Designing a small binder for a DUF7832 protein

A tryptophan in a helix near the start of the target chain is the landmark of this site, which also includes other aromatic rings and many acidic side chains. The target is a DUF7832 domain-containing protein from Gammaproteobacteria, and the binder is a 91-residue miniprotein. All structures and binding effects here are computed, not measured.

Target sequence: MKYDDASWHYGTDDFGELPEINGFTHTGTFVAWAMLNGLAGQLHTEEWSEEIDKLRARQLTPAEFFRNNCDGKFTDEDLNDVGNNFAVSFFEESYFGLYAEAADPNDEFENIYEIPSNWETYDKVAAEIDNAFKHWKKENL

Starting binder: MSRSRSLSELMKENESKGENAMIYKIKVKSFSPEELSKALEKIKEILKDYKVLEKVSVSENEKQIRIIFLVKNKKGKPMFIQHDIIKIKKN

Predicted starting complex, target first:
């Protein structure tokens, strides 16, 4: 199952003059959170464990991790079983709204791709993902 | 069975026709008719430069309304435009 592909977003003229990396930010933030919270699939834990270490050390941004290690493609191969059970409902149904609210609390941007691709964005969004995951675990584990 | 389709499902079904999408957010205070009318006016403004072919999905929960359009952009290429109307949290 493919959850998102950054090329769907940056691959159109309607993306405008934004940096290509801005098409990776919203999904890259969720993927990075999953990597750092014990939801990484075998692909990442076995083949790319050093890349997760770089992410934990903040040596690259979540969007850069997603581009470099996933080629902008978020699939069920990126997560373990718990991660996919969470993502199937949360990512598909709720995440983009959560991202938009948490990452842009003052409604400065109309377009989610304009939101800055940095660790400040991650920290704001991750706090809300943590809350959603905690609630989800109480209902599902 | 009439679950609304996600953007990823729509993209998978249309890989040979259109491989692009844009996601727009619109924040509202509530789902009152007044607030939703403001959101719909913003959607009309965003869609002004597109040829809308079909409204392919509508879904709603307590916190958001999602509307996905299949459109043709200025170059005549088919693509999807997703609008997420997001109710502002009080906390």
């Amino acid at each position: 199952m493919k959850y998102d592909d950054a090329s769907w977003h940056y691959g159109t003229d309607d993306f405008g003059e934004l940096p290509e990396i801005n098409g990776f930010t919203h999904t890259g933030t969720f993927v990075a959170w999953a990597m750092l919270n014990g939801l990484a699939g075998q692909l990442h834990t076995e083949e790319w464990s050093e890349e997760i270490d770089k992410l934990r050390a903040r040596q690259l941004t979540p969007a850069e991790f997603f581009r470099n290690n996933c080629d902008g493609k978020f699939t069920d191969e990126d997560l373990n079983d718990v991660g996919n059970n969470f993502a199937v409902s949360f990512f598909e149904e709720s995440y983009f709204g959560l991202y938009a609210e948490a990452a842009d609390p003052n409604d400065e941007f109309e377009n989610i791709y304009e939101i800055p691709s940095n660790w400040e964005t991650y920290d704001k969004v991750a706090a809300e993902i943590d809350n959603a995951f905690k609630h989800w675990k109480k209902e599902n584990l | 069975m009439s679950r609304s389709r996600s953007l990823s499902e729509l993209m998978k079904e249309n890989e040979s026709k259109g491989e692009n999408a844009m996601i727009y957010k619109i924040k509202v205070k509530s789902f009152s008719p007044e607030e939703l009318s403001k959101a719909l006016e913003k959607i009309k403004e965003i869609l002004k430069d597109y040829k809308v072919l079909e409204k392919v999905s509508v879904s709603e929960n307590e916190k958001q309304i999602r509307i996905i359009f299949l459109v043709k952009n200025k170059k005549g290429k088919p693509m999807f435009i997703q609008h997420d109307i997001i109710k502002i949290k009080k906390n």

Each trial mutates the template, meaning the best design so far. Mutations always refer to the binder.

Problem 1. Could S6Y cost the binder some of its modelled grip on the target?

Solution. Yes, the predicted grip loosens. Binder S6, in a loop, hydrogen bonds to target E92. Tyrosine carries its hydroxyl much farther out and may not fit the same spot, though the variant cannot be placed reliably enough to tell. The template stays.

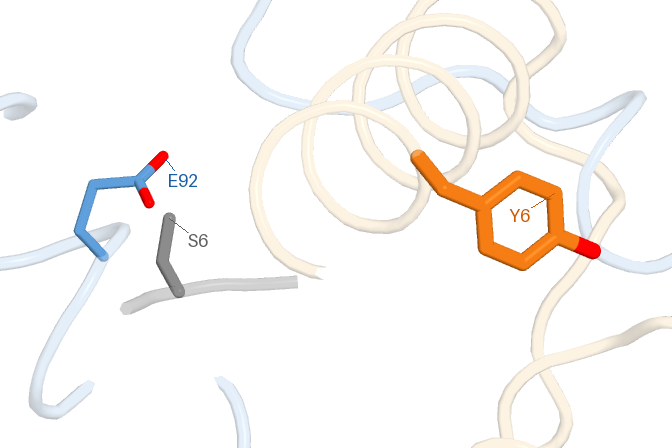
S6Y, overlaid on the earlier pose, near target E92, with the old side chain gray, the new one orange and target residues blue. These views use one predicted model apiece and draw its polar contacts as dashes; the description keeps to bonds found in a majority of the models.

Problem 2. Would the R3E variant be expected to bind less well than the template?

Solution. No, comparable binding is predicted. Neither arginine nor glutamate makes a lasting contact with the target from this loop, which probably explains why reversing the charge matters so little. R3 is retained.

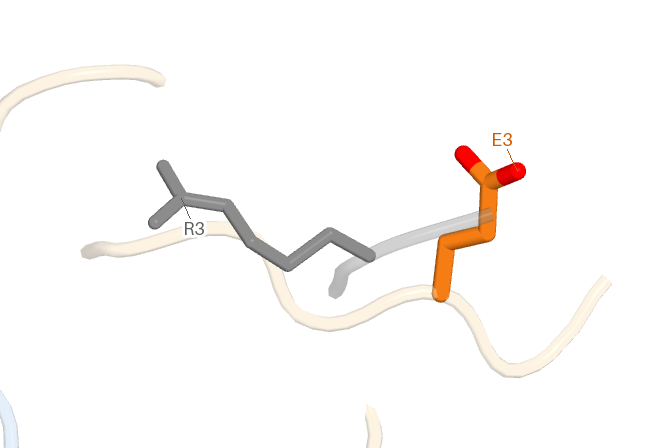
R3E, with the old binder overlaid on the new pose and no target residue close enough to draw.

Problem 3. Would L7P/M22F likely compromise the binder's predicted hold?

Solution. Yes, it would likely weaken, and the modelled complex becomes uncertain. Binder L7, in the first helix, only grazes target H9, while M22, in the first strand, lies against target T12, D14, F15 and Y113. Proline could disturb the helix, or a rigid ring could fit poorly where flexible methionine sat. Neither is kept.

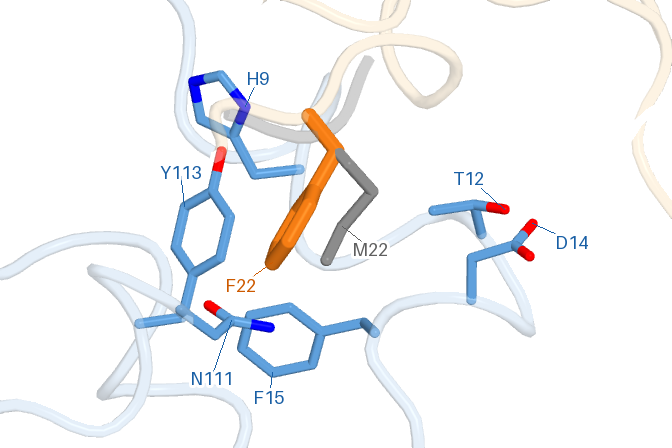
M22F, overlaid on the earlier pose, near target T12, D14, F15 and Y113.

Problem 4. Rate S8Q/N73D as a modification to predicted binding.

Solution. Harmful, most likely. Binder S8, in the first helix, touches target W8 and hydrogen bonds to E92; N73, in the third strand, hydrogen bonds to target D14. Glutamine may crowd the first site, and aspartate would set one acid against another at the second. No dependable arrangement emerges, and both are dropped.

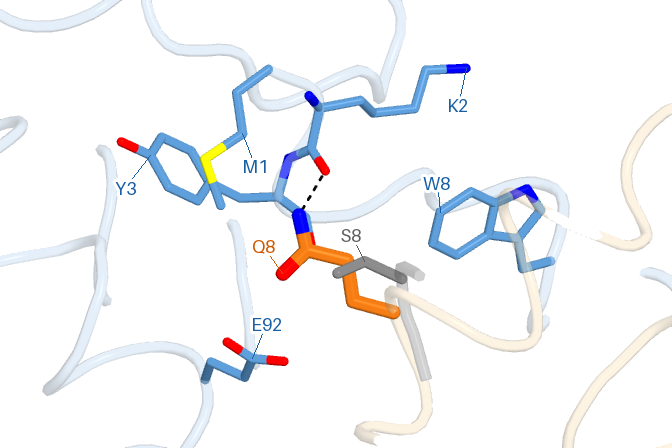
S8Q near target K2, Y3, W8 and E92.

Problem 5. Would I23V/I86T make the binder better?

Solution. Probably, yes. In the first strand, V23 keeps isoleucine's contacts with target F96, I112 and Y113, and its backbone now hydrogen bonds to the latter two. The smaller side chain may let the strand settle closer. T86, in the fourth strand, touches target G97 as before. Although binder K89 loses a backbone bond to target E101, the pair becomes the template.

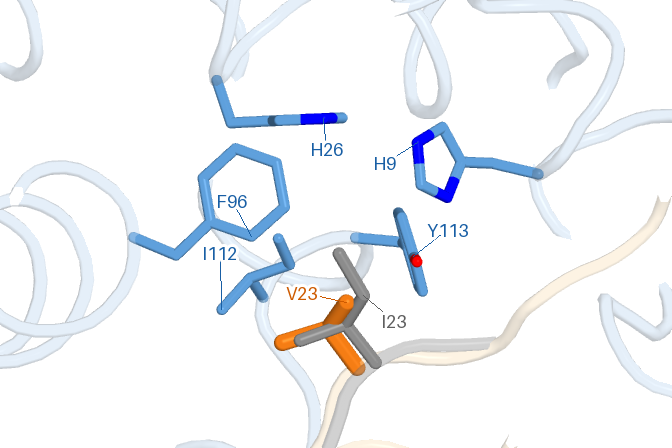
I23V beside target F96, I112 and Y113.

Problem 6. Which direction does predicted binding move with S4K/D84V?

Solution. Sharply upward. Loop position 4 stays clear of the target with either residue. In the fourth strand, D84 lay against target G97, whereas V84 meets F96, and binder Q64 gains a hydrogen bond to the G97 backbone. Replacing an acid with a hydrophobic group beside an aromatic ring is a plausible cause, though untested alone. Both join the template.

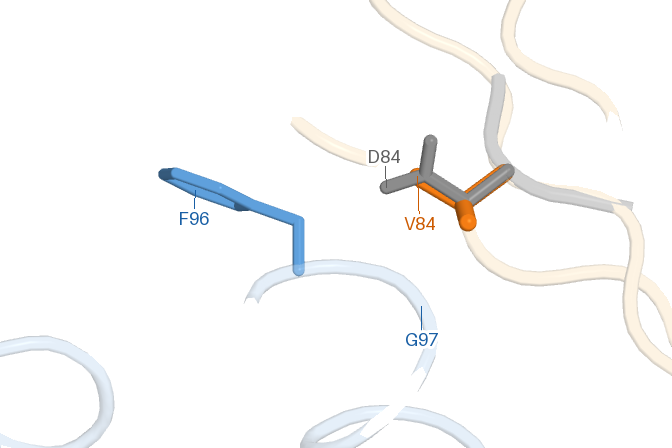
D84V beside target F96 and G97.

Problem 7. Could N20D/K25R cost the binder some of its predicted grip?

Solution. Yes, the modelled grip loosens greatly, leaving no trustworthy structure. Binder N20, in a loop, hydrogen bonds to the backbone of target S7 and W8, and aspartate lacks its side-chain donor. K25, in the first strand, forms salt bridges with target D104 and D107; arginine keeps the charge but has a broader tip. Either could be responsible, and neither is adopted.

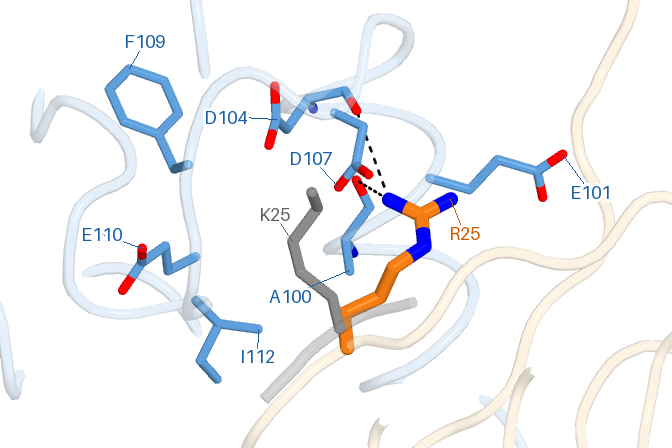
K25R near target A100, D104, D107 and F109.

Problem 8. Is the M11I/R66N variant predicted to bind less well than the template?

Solution. Yes, much weaker binding is expected. Position 11, in the first helix, still touches target W8 as isoleucine. In the third strand, the shorter N66 loses arginine's hydrogen bond to the backbone of target E92. Binder N20 and K25 also lose bonds to the target backbone, suggesting a wider disturbance. The template is unchanged.

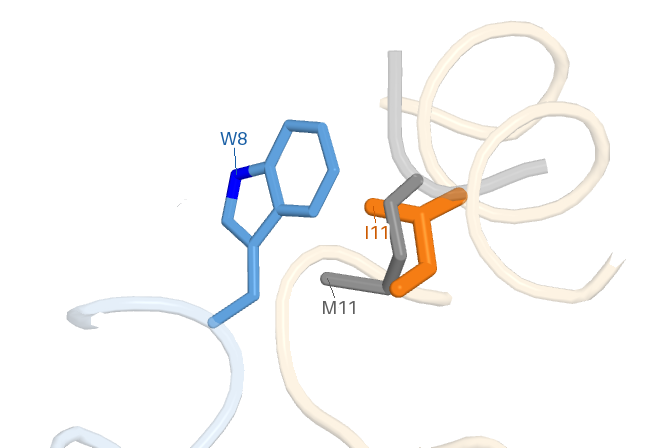
M11I beside target W8.

Problem 9. Would K12E/V23T likely compromise the binder's modelled hold?

Solution. Yes, likely severely. Binder K12, in the first helix, only brushes target M1 and K2, while V23 nestles against target F96, I112 and Y113. Threonine would bring a hydroxyl into that hydrophobic patch, and glutamate adds negative charge near an acidic protein. These remain guesses because the variant's position is unresolved. Both are discarded.

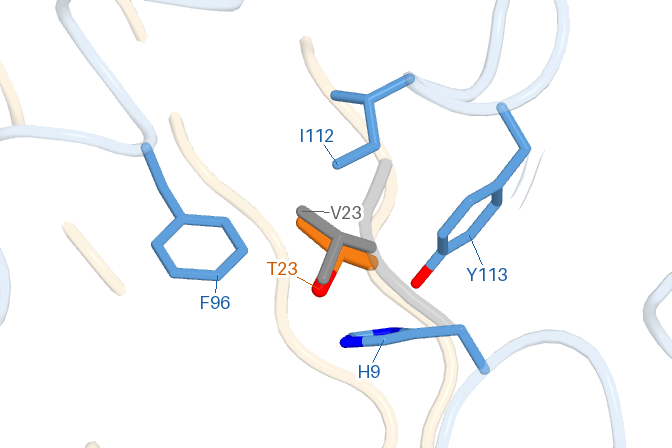
V23T, overlaid on the earlier pose, near target F96, I112 and Y113.

Problem 10. Rate N20K/T86V as a modification to computed binding.

Solution. Beneficial, most likely. K20 hydrogen bonds to the backbone of target S7 and Y10, where asparagine used S7 and W8, and it now rests against W8 as well as T12. V86 keeps threonine's contacts with target G97 and E101. The added nonpolar contact may outweigh what is lost: binder M22 leaves target T12 and F15, and N73 releases D14. Both mutations carry forward.

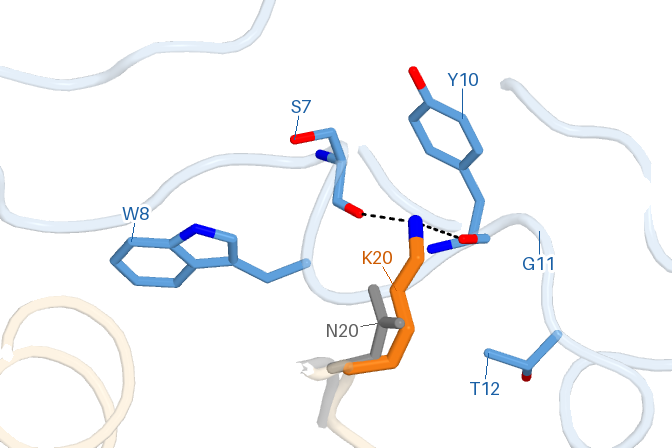
N20K beside target S7, W8, Y10 and T12.

Problem 11. Would F80L/I88K make the binder better?

Solution. Probably not; it looks unchanged. Neither position 80, in the fourth strand, nor position 88, in the following loop, engages the target before or after. Elsewhere, binder L7 and Q64 gain contacts with target F96 and S94, respectively, while binder S8 loses its bond to target Y3. The template stands.

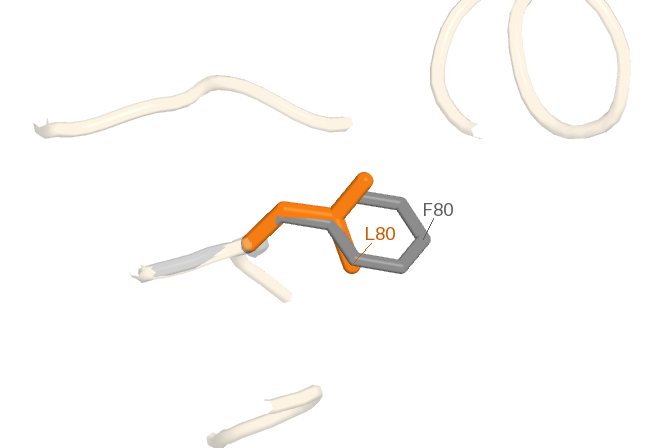
F80L, with no target residue close enough to draw.

Problem 12. Which direction does predicted binding move with K42Y/Q64E?

Solution. Downward. Y42, in the second helix, just reaches target E110, where lysine had no stable partner. In the third strand, Q64 hydrogen bonded to the backbone of target E93 and G97, but E64 merely touches S94. Glutamate cannot donate to backbone carbonyls, which may account for the decline. Neither is kept.

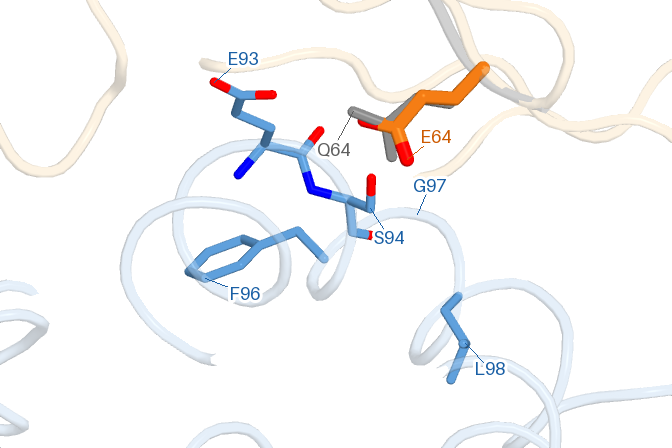
Q64E near target E93, S94 and G97.

Problem 13. Could S8N/V84F cost the binder some of its modelled grip?

Solution. Yes, the predicted grip loosens. Binder S8 now bonds to the backbone of target K2 and Y3; asparagine keeps only Y3 and leans on W8. F84 extends beyond target F96 to G97 and A100, while binder V23 loses its bond to target Y113. The larger side chains may nudge the binder out of register despite touching more. The template stays.

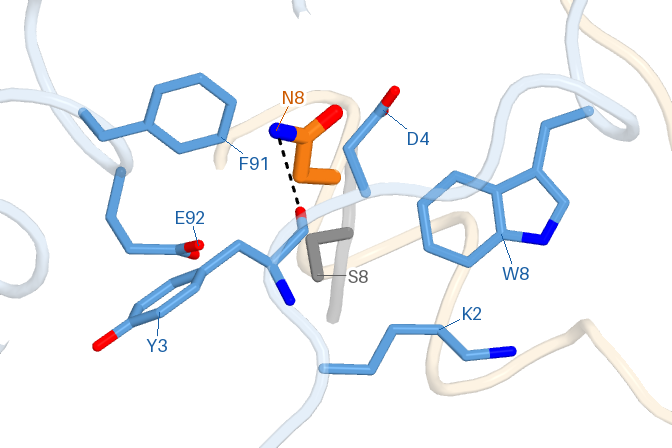
S8N near target K2, Y3 and W8.

Problem 14. Would the M11A variant be expected to bind less well than the template?

Solution. Yes, far weaker binding is predicted. Alanine still touches target W8 but offers much less surface. Nearby, binder K12 loses contact with that ring, and binder S8 trades its bonds to target K2 and Y3 for one to E92. This lone mutation suggests that methionine helps seat the first helix, and M11 remains.

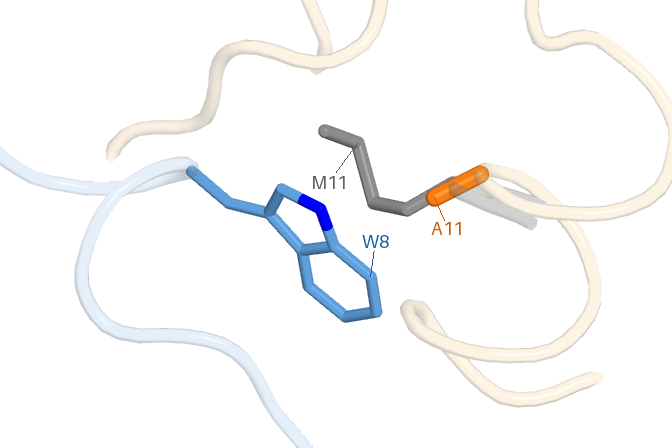
M11A beside target W8.

Problem 15. Would K25E likely compromise the binder's predicted hold?

Solution. Yes, likely by a wide margin. Besides its salt bridges to target D104 and D107, binder K25 lies along A100 and F109 and hydrogen bonds to the F109 backbone. Glutamate would presumably be repelled here, and the variant finds no convincing placement. The earlier arginine variant hints that shape may matter alongside charge. K25 stays.

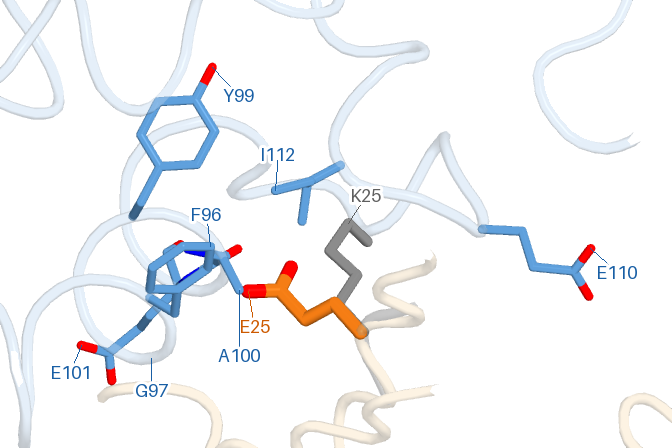
K25E, overlaid on the earlier pose, near target A100, E101, E110 and I112.

Problem 16. Rate S8E/K89R as a modification to predicted binding.

Solution. Very harmful, most likely. E8 touches target Y3, W8 and F91, but gives up serine's bonds to the target backbone and approaches the like charge of D4. In a loop near the binder's end, R89 keeps lysine's salt bridge to target E128 and adds one to E101. Position 8 is thus the likelier cause, but both are dropped.

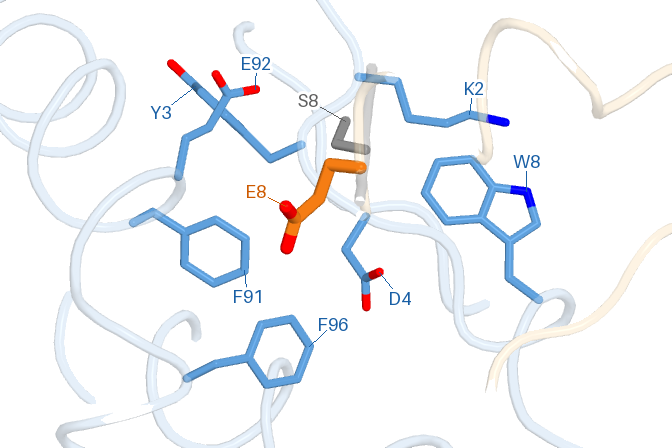
S8E near target Y3, D4, W8 and F91.

Problem 17. Would M11A/K20N make the binder better?

Solution. Probably not; it looks far worse. Binder M11 and K20 both rest on target W8, and both are shortened here. The complex is too uncertain to supply new contacts. M11A alone already causes a large predicted loss, so the effect of restoring asparagine is unclear. The template stands.

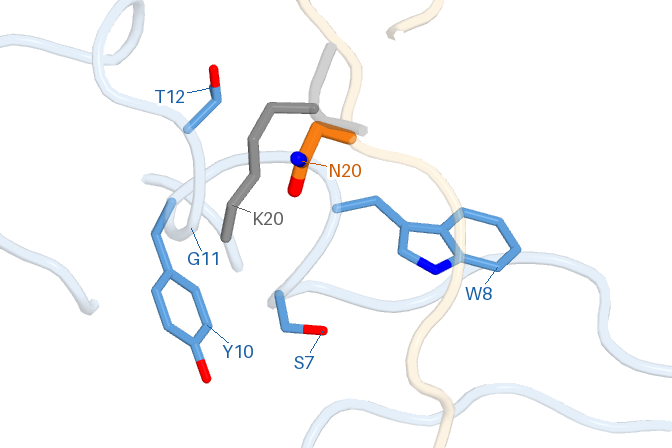
K20N near target S7, W8, Y10 and T12.

Problem 18. Which direction does predicted binding move with M11L/K25Q?

Solution. Downward. L11 still touches target W8, but the binder shifts on the target. Uncharged Q25 has no salt bridges to target D104 and D107, instead meeting F96 and I112 and hydrogen bonding to Y113. Losing the lysine anchor may permit the slide, although leucine could contribute. Neither is adopted.

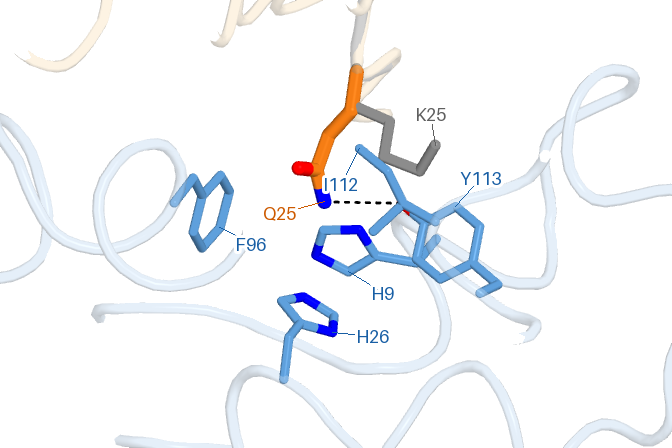
K25Q near target F96, I112 and Y113, with the old binder overlaid on the new pose.

Problem 19. Could I88K cost the binder some of its modelled grip?

Solution. No, the predicted grip tightens. This loop position stays off the target, yet binder M22 regains target F15, N73 again bonds to target D14, and Q64 touches target S94. Positive charge might suit the acidic target, but direct contacts do not explain the gain, and the same mutation shows none when paired with F80L. I88K joins the template.

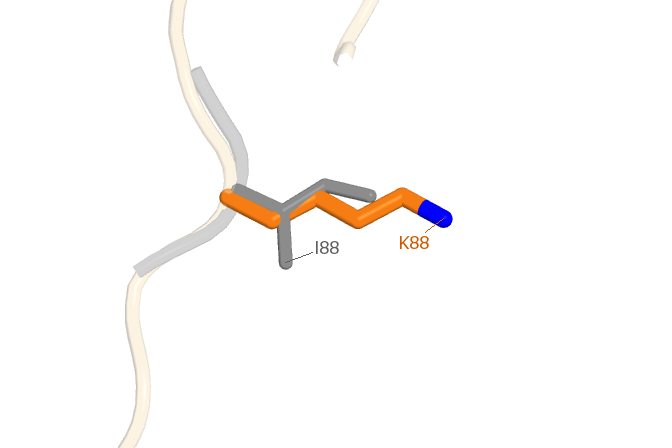
I88K, with no target residue close enough to draw.

The best design carries S4K/N20K/I23V/D84V/I86V/I88K. It is predicted to bind far better than the starting binder, with a confidently modelled interface.

Final binder: MSRKRSLSELMKENESKGEKAMVYKIKVKSFSPEELSKALEKIKEILKDYKVLEKVSVSENEKQIRIIFLVKNKKGKPMFIQHVIVKKKKN

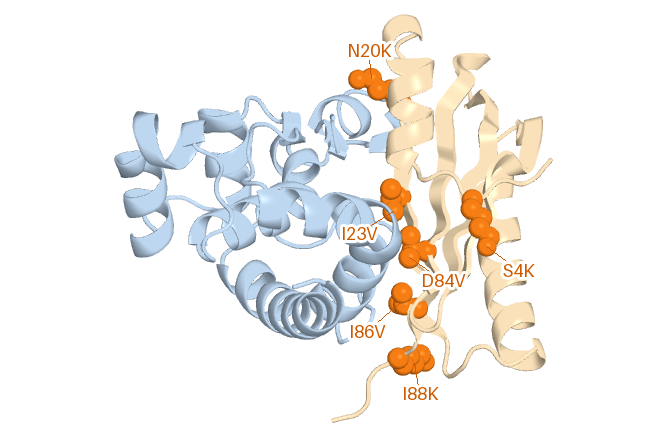
The final complex, with the target pale blue, the binder pale orange and side chains that differ from the start as orange spheres.

The predictions favor a binder that surrounds target W8 with long side chains, namely methionine at 11 and lysines at 12 and 20, while keeping small serines at 6 and 8 to bond with target E92 and the K2 and Y3 backbone. Along the first strand, they favor M22 against target F15 and Y113, compact V23 against F96 and I112, and K25 between D104 and D107. Valines at binder positions 84 and 86 cover the target helix around F96 and G97. Around the edges, binder Q64 and R66 donate hydrogen bonds to the target backbone, Y50 and N73 engage target D14, and K75 and K89 pair with target D13 and E128.

The predictions disfavor shortening M11, enlarging S6 and reversing the charge of K25. More tentatively, since the evidence comes from paired mutations, they argue against acids at binder positions 8, 12, 20, 64 and 73, a polar group at 23, and extra bulk at 8, 22 or 84.